# Editing a minibinder against a Nocardioides glycoside hydrolase

The target is a glycoside hydrolase from Nocardioides.

Target sequence: MAQRKRFGNRAVSVARSRAGSAYRYGGTGPRAFDCSGLTQWVYKKLGKRLPRTSDAQAGAVRRVKHPRRGDLVFFHNGGNVYHVGIYAGRHQLWHASRPGTPVQKARIWSNSVFYGRVR

Starting binder sequence: SEEERRRARKEIRKNFYDFVGFLYQTGDITKKQAKKMLKLHEKFMKENPKVDKFDEGIGHKILEKVMQ

Predicted starting complex, target first:
Amino acid sequence: MAQRKRFGNRAVSVARSRAGSAYRYGGTGPRAFDCSGLTQWVYKKLGKRLPRTSDAQAGAVRRVKHPRRGDLVFFHNGGNVYHVGIYAGRHQLWHASRPGTPVQKARIWSNSVFYGRVR
Amino acid sequence: SEEERRRARKEIRKNFYDFVGFLYQTGDITKKQAKKMLKLHEKFMKENPKVDKFDEGIGHKILEKVMQ
Repeated sequence: MAQRKRFGNRAVSVARSRAGSAYRYGGTGPRAFDCSGLTQWVYKKLGKRLPRTSDAQAGAVRRVKHPRRGDLVFFHNGGNVYHVGIYAGRHQLWHASRPGTPVQKARIWSNSVFYGRVR
Repeated sequence: SEEERRRARKEIRKNFYDFVGFLYQTGDITKKQAKKMLKLHEKFMKENPKVDKFDEGIGHKILEKVMQ
């Protein structure tokens, strides 16, 4: 529906507003983030509550096969989630990755991913 | 309360696991370095049983230690 599509686009827009923010272990915004802190902060701005950790977020969303802008992208090793970002379309995501790298848009670099939609 | 502290400490450990996991899976650190980071973090948590807030500095210090 149009409302769901617009909501996902708003999530991407909010994530983009944090471009250039520093990575900080334990960061939940507004000026610095870790991976699940960024996703949590973005959805909080949209009135949605996500749990703090990437693994808990994976359990709190509806698994989807075909991602849309605003869906969460979960990276895993043998099913163990270790990273999360916001799907930006065209096989790209917004994420807070590591110290020394700002929040930025990047290509999804791994085939070991799954997607979830915030309810 | 003690329940809130236990929950917060679980979240801190999981969040550190994510931090280490990303660095290992992308090749920024070796398997040996990843294991050392997790060990150092658990030592910190055990030595500081009342910690219930994310400590931004300890994560970066542990990373710096294993990188050099």

Every structure and every verdict on binding here comes from computation, not from measurement.

## Trial 1: E11K

E11K, in the binder's first helix, is expected to reduce affinity. Glu11 rests against the target's Thr53, while the lysine variant cannot be placed on the target with confidence. The edit reverses a charge near the target's Arg52, so repulsion is one possible cause. The starting sequence remains the working design.

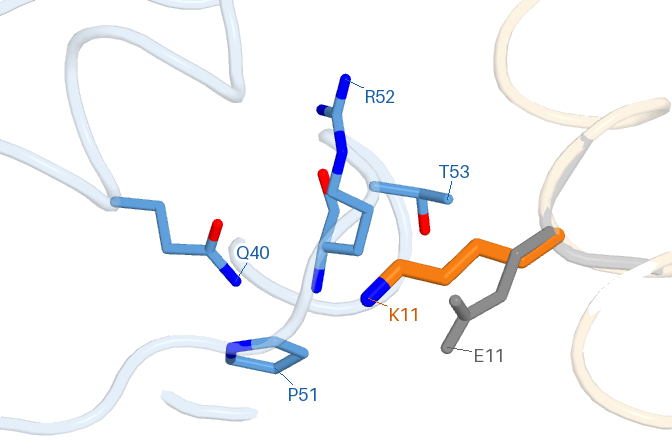
E11K laid onto the earlier pose near target Arg52 and Thr53, with the old side chain in gray, the new one in orange and target residues in blue. Only one of the repeated predictions is pictured each time, with dashes for its possible hydrogen bonds; the text follows the consensus of the predictions, so the two can differ.

## Trial 2: G59K

A large loss of affinity is predicted for G59K, in the third helix. Gly59 only grazes the target's Tyr25, and no reliable binding arrangement emerges with lysine. Glycine can fit where two surfaces leave no room for a side chain, which may be its role here. It stays.

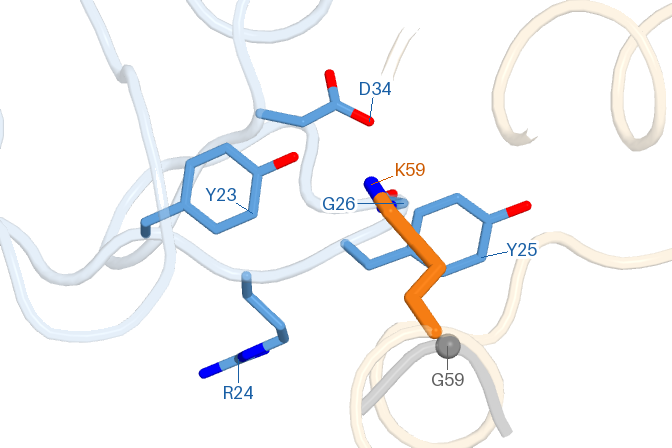
G59K overlaid on the earlier pose, beside target Arg24, Tyr25 and Gly26.

## Trial 3: F22T

With F22T, affinity is expected to fall. Phe22 reaches from the first helix to sit among the target's Tyr82, His83, Ser97, Arg98 and Trp109. The variant's placement is uncertain, but a short, polar threonine probably cannot fill the space that the ring occupies. The working design keeps Phe22.

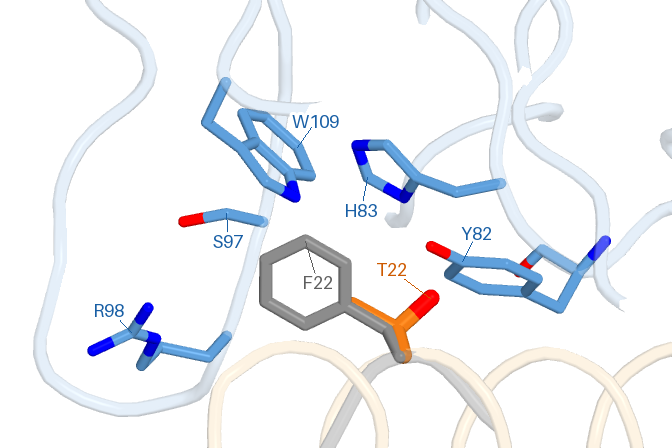
F22T on the earlier pose, among target Tyr82, His83, Arg98 and Trp109.

## Trial 4: F19E

F19E, a helical turn earlier, is predicted to reduce affinity. Phe19 nestles against the target's Tyr23, Tyr25 and Pro99, whose rings make good partners for an aromatic side chain. Glutamate yields no trustworthy model of the complex, plausibly because burying a charge against those rings is costly. The edit is dropped.

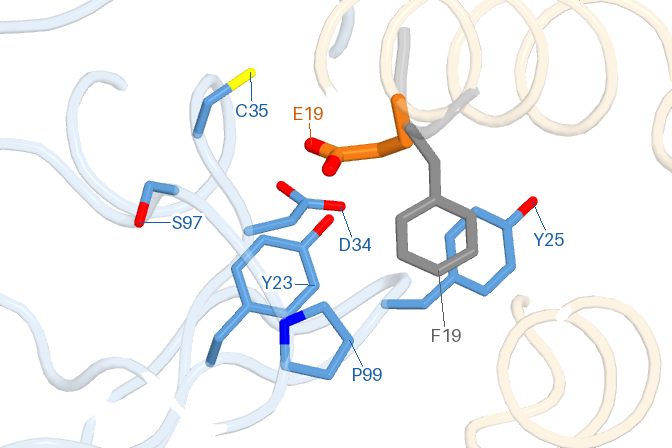
F19E superimposed on the earlier pose, with target Tyr23, Tyr25 and Pro99.

## Trial 5: H60M

Editing the third helix with H60M lowers the expected affinity. His60 forms a hydrogen bond to the backbone of the target's Tyr25 and leans on its Pro99. Methionine is poorly suited to making that bond, although without a dependable structure for the variant, this explanation is tentative. His60 is retained.

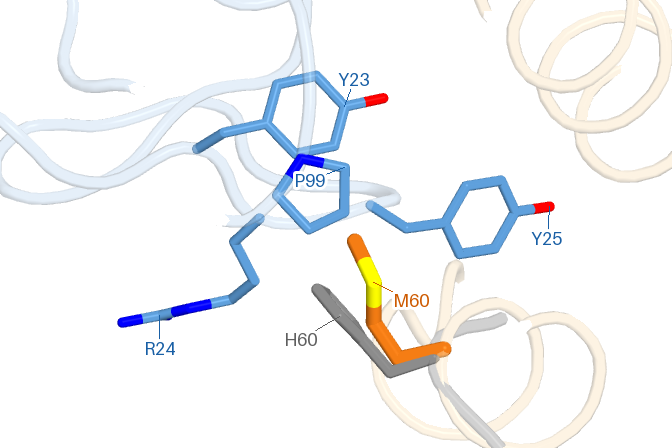
H60M laid onto the earlier pose, near target Tyr25 and Pro99.

## Trial 6: I12L+F19G

Together, the first-helix edits I12L+F19G are expected to reduce affinity. Ile12 only brushes the target's Tyr25, whereas Phe19 covers the target patch of Tyr23, Tyr25 and Pro99. The variant has no convincing placement. Glycine removes the ring and tends to destabilize helices, making F19G the likelier cause, but the trial does not separate the edits. Neither is kept.

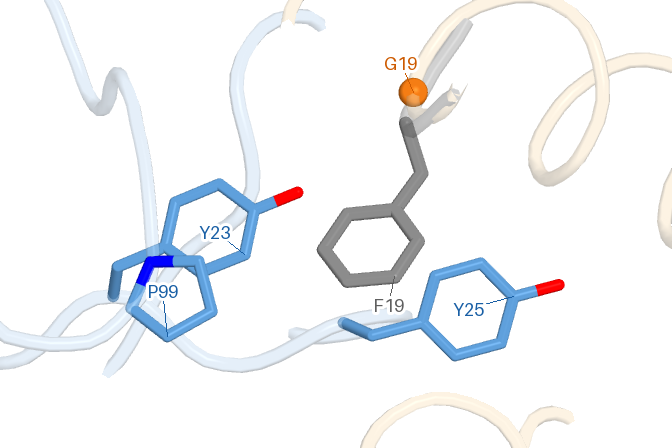
F19G overlaid on the earlier pose, facing target Tyr23, Tyr25 and Pro99.

## Trial 7: N15I

N15I, in the first helix, is expected to enhance affinity greatly. Asn15 lies against the target's Tyr25 and hydrogen-bonds to its Asp34. Ile15 gives up that bond, keeps the tyrosine contact and reaches the target's Arg52, which the binder's Phe54 no longer touches.

A hydrogen bond at an interface replaces bonds to water, so its net value can be small. Here, a branched hydrocarbon probably gains more by fitting between the tyrosine and the arginine. N15I enters the working design.

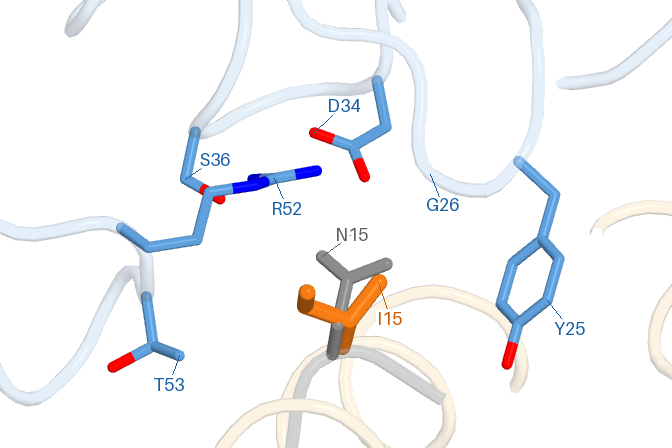
N15I with target Tyr25, Asp34 and Arg52.

## Trial 8: E56W

Predicted affinity drops sharply with E56W, in the loop before the third helix. Glu56 lies against the target's Arg24, an oppositely charged partner, and the tryptophan variant finds no well-defined place on the target. Either the missing charge or the bulk of the indole ring could be responsible. The working design is unchanged.

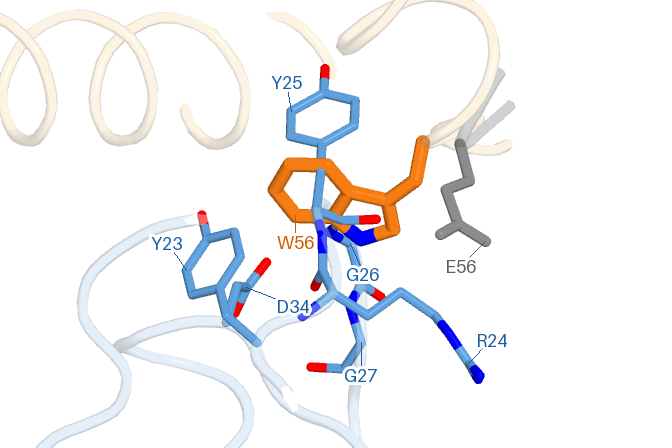
E56W on the earlier pose, near target Arg24, Tyr25 and Gly26.

## Trial 9: F16V

F16V is expected to reduce affinity substantially. In the first helix, Phe16 touches the target's Tyr25, and so does Val16, so the contact partner alone does not explain the loss. Valine may cover less of the tyrosine ring, and its branching close to the backbone is less comfortable in a helix. Phe16 stays.

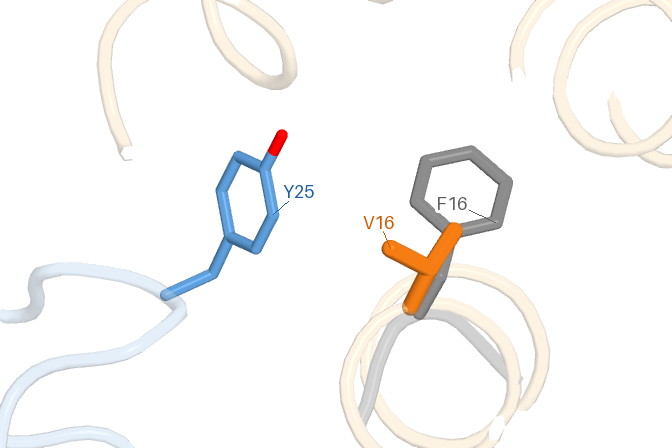
F16V beside target Tyr25.

## Trial 10: I15Y

For I15Y, the prediction is a steep reduction in affinity. Tyr15 keeps the isoleucine's contacts with the target's Tyr25 and Arg52 and adds Gly26. Farther along the same helix, however, the binder's Thr26 loses touch with the target's Trp109. This suggests that the large ring shifts how the helix sits, so that a contact gained locally has a price elsewhere. Ile15 is retained.

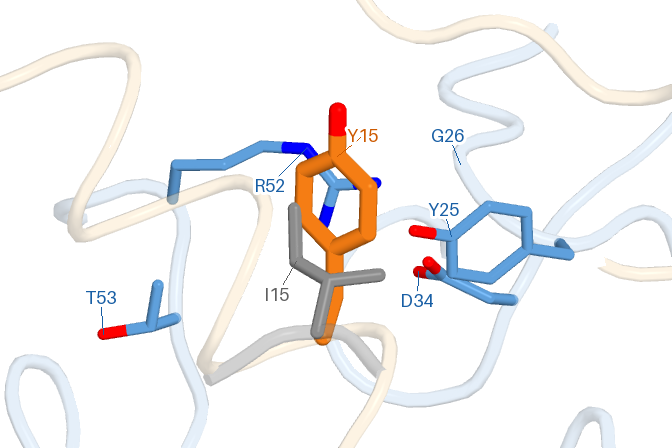
I15Y among target Tyr25, Gly26 and Arg52.

## Trial 11: Q25Y+F54P

The pair Q25Y+F54P is expected to enhance affinity. Near the end of the first helix, Gln25 sits against the target's Asn77 and Tyr82. The binder's new Tyr25 keeps these partners and adds a hydrogen bond to Asn77. In the binder's loop, Pro54 meets the target's Tyr25 and Gly26, just as Phe54 does.

The gain could come from the tyrosine's ring and hydrogen bond, from proline stiffening the loop, or from both. Both edits join the working design.

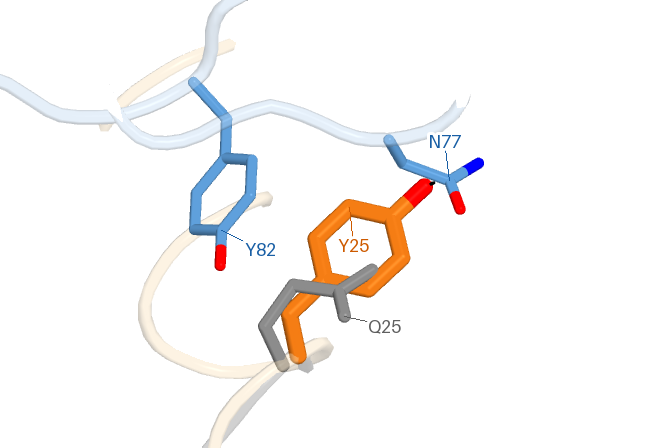
Q25Y with target Asn77 and Tyr82.

## Trial 12: D18N+Y25F

Much lower affinity is expected from D18N+Y25F, both in the first helix. Like Asp18, Asn18 touches the target's Cys35 and Tyr82 and hydrogen-bonds to its Ser54, but it carries no charge. Phe25 still lies against the target's Asn77 and Tyr82, but lacks the hydroxyl group and loses the bond to Asn77. Since the shapes hardly change, the charge, the hydroxyl or both probably matter. Neither edit is carried forward.

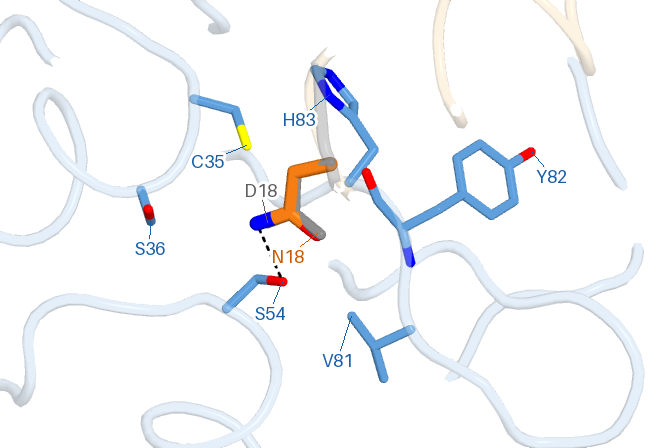
D18N near target Cys35, Ser54 and Tyr82.

## Trial 13: G21L+T26S

G21L+T26S leaves the expected affinity about where it is. In the first helix, Leu21 makes real contact with the target's Tyr82, which Gly21 only skims. Meanwhile, Ser26 gives up the threonine's contact with the target's Trp109 and scarcely reaches its Arg98, and the binder's Asp18 parts from the target's Cys35. Gains and losses may cancel, or each may be minor. The pair is not adopted.

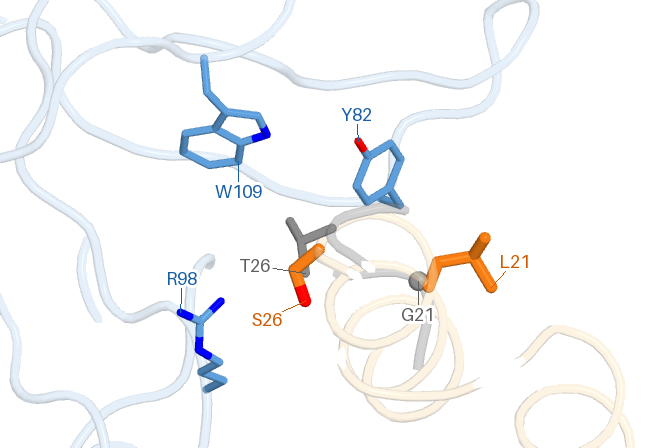
G21L+T26S with target Tyr82, Arg98 and Trp109.

## Trial 14: F19Y+F22H

Affinity is predicted to decline with F19Y+F22H. Tyr19 keeps the contacts with the target's Tyr23, Tyr25 and Pro99. His22 remains among the target's His83, Ser97, Arg98 and Trp109 and gains hydrogen bonds to His83 and Arg98, but loses the contact that Phe22 now has with the target's His95.

Both edits put polar atoms into closely packed sites, where they may not repay the cost of shedding water. Either could be at fault, and both phenylalanines stay.

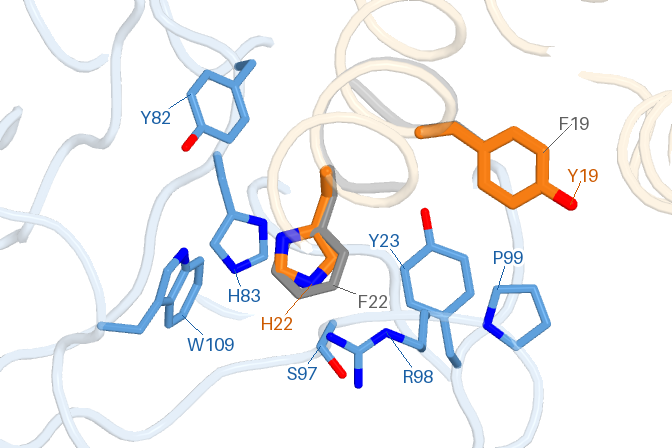
F19Y+F22H among target Tyr23, His83, Arg98, Pro99 and Trp109.

## Trial 15: E11W+I15N

E11W+I15N is expected to reduce affinity severely. In the working design, Glu11 meets the target's Thr53, and Ile15 meets its Tyr25 and Arg52. The variant is modelled in a different pose, where neither Trp11 nor Asn15 keeps a consistent contact. Undoing N15I probably contributes, given trial 7, though the bulky tryptophan may also play a part. Both edits are set aside.

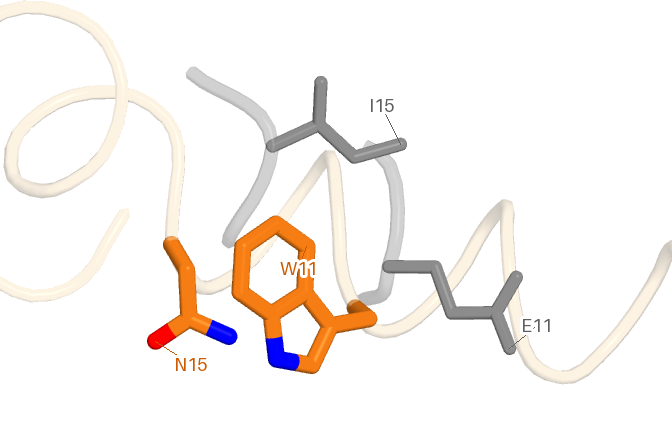
E11W+I15N with the old binder laid onto the new pose and no target residue close enough to draw.

## Trial 16: I58L

Little change in affinity is expected from I58L, in the third helix. Neither Ile58 nor Leu58 has a lasting contact with the target, and exchanging hydrophobic side chains of equal size presumably disturbs little else. The working design keeps Ile58.

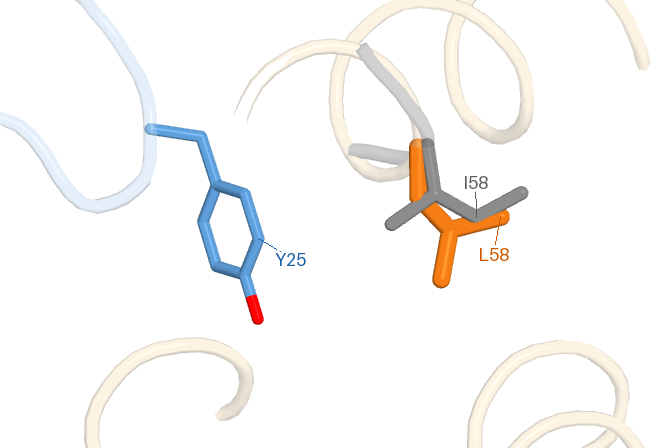
I58L shown with target Tyr25.

## Trial 17: H60F

With H60F, predicted affinity holds roughly steady. In the current working design, His60 leans on the target's Pro99 without the backbone hydrogen bond it makes in the starting design. Phe60 has the same contact, so one flat ring appears to stand in for another. The edit is not carried forward.

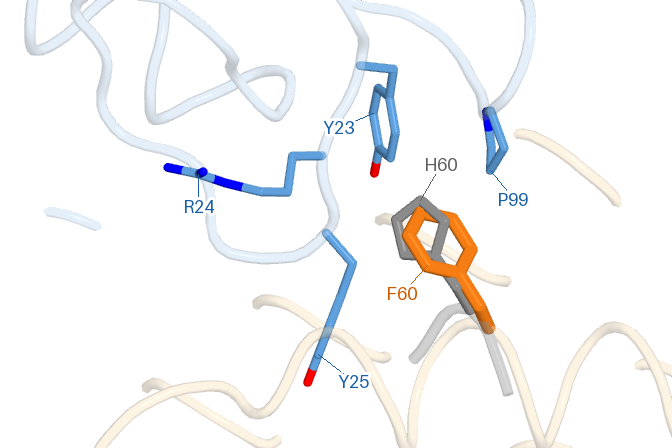
H60F near target Tyr25 and Pro99.

## Trial 18: Y25R+D55Q

Y25R+D55Q is expected to leave affinity essentially unchanged. The binder's Arg25 reproduces the tyrosine's contacts, lying against the target's Asn77 and Tyr82 and hydrogen-bonding to Asn77. In the binder's loop, Asp55 and Gln55 alike make only glancing contact with the target's Tyr25. Reach and a polar tip may therefore matter more at binder position 25 than an aromatic ring does. The working design stays as it is.

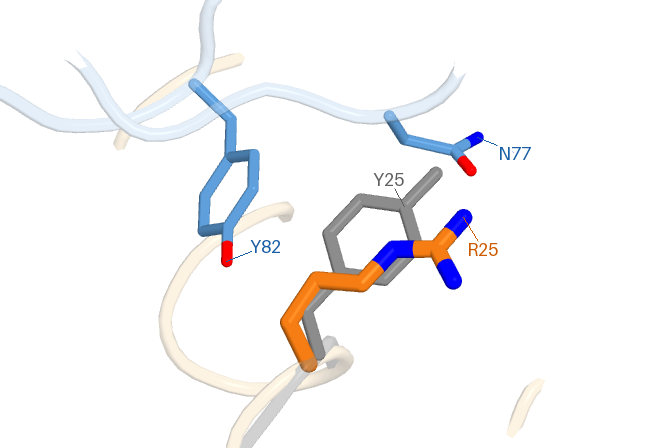
Y25R beside target Asn77 and Tyr82.

## Trial 19: I58L+H60E

In the third helix, I58L+H60E is expected to enhance affinity. Glu60 keeps the histidine's contact with the target's Pro99, settles against the target's Tyr25 and hydrogen-bonds to that residue's backbone. Leu58 lightly brushes the same tyrosine, while the binder's Glu56 loses its contact with the target's Arg24.

Because I58L alone makes little difference in trial 16, H60E probably supplies the gain, though the edits could cooperate. A carboxylate is a strong hydrogen-bond acceptor and a natural partner for a backbone NH. Both edits are kept.

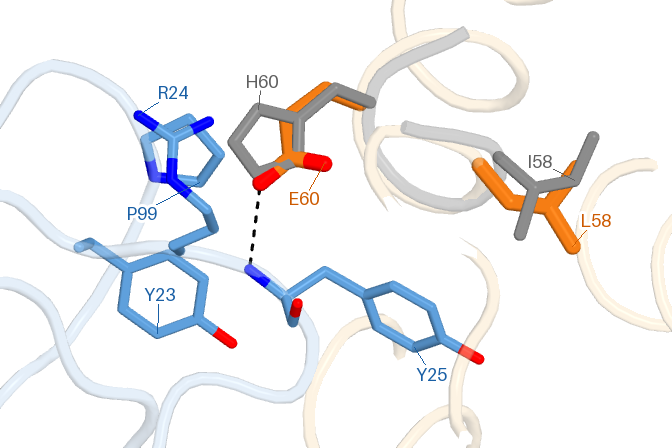
I58L+H60E with target Arg24, Tyr25 and Pro99.

## What this target wants from a binder

The best design overall carries N15I+Q25Y+F54P+I58L+H60E. Its interface is modelled with confidence, and its expected affinity is far above that of the starting design.

Final sequence: SEEERRRARKEIRKIFYDFVGFLYYTGDITKKQAKKMLKLHEKFMKENPKVDKPDEGLGEKILEKVMQ

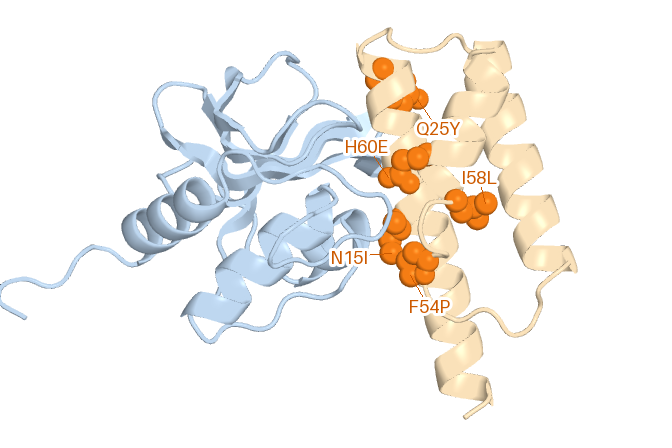
The whole final complex, with the target in pale blue, the binder in pale orange and the side chains that differ from the start as orange spheres.

The predictions favor a first helix with well-fitted nonpolar side chains. Ile15, Phe16 and Phe19 gather around the target's Tyr25, with Ile15 extending to its Arg52 and Phe19 to its Tyr23 and Pro99. Phe22 fills the site lined by the target's His83, His95, Ser97, Arg98 and Trp109. Among the residues tried, a medium-sized branched hydrocarbon fares best at binder position 15, and plain phenyl rings at 16, 19 and 22.

Around this core, the predictions favor particular polar contacts. Glu11 stays by the target's Thr53, and Asp18 bonds to its Ser54. A long hydrogen-bonding side chain at binder position 25, tyrosine or possibly arginine, reaches the target's Asn77. Glu60 bonds to the backbone of the target's Tyr25, with the binder's Pro54 packed against the same target loop. The support for Asp18, Tyr25, Pro54 and Glu60 in the binder comes from paired edits, so their individual contributions are less certain.

The changes to avoid, going by the predictions, are lysine at binder position 11 or in place of Gly59, asparagine or tyrosine at 15, tryptophan at 56, and smaller or more polar replacements for the core phenylalanines. Removing the charge at 18 together with the hydroxyl at 25 is also strongly disfavored.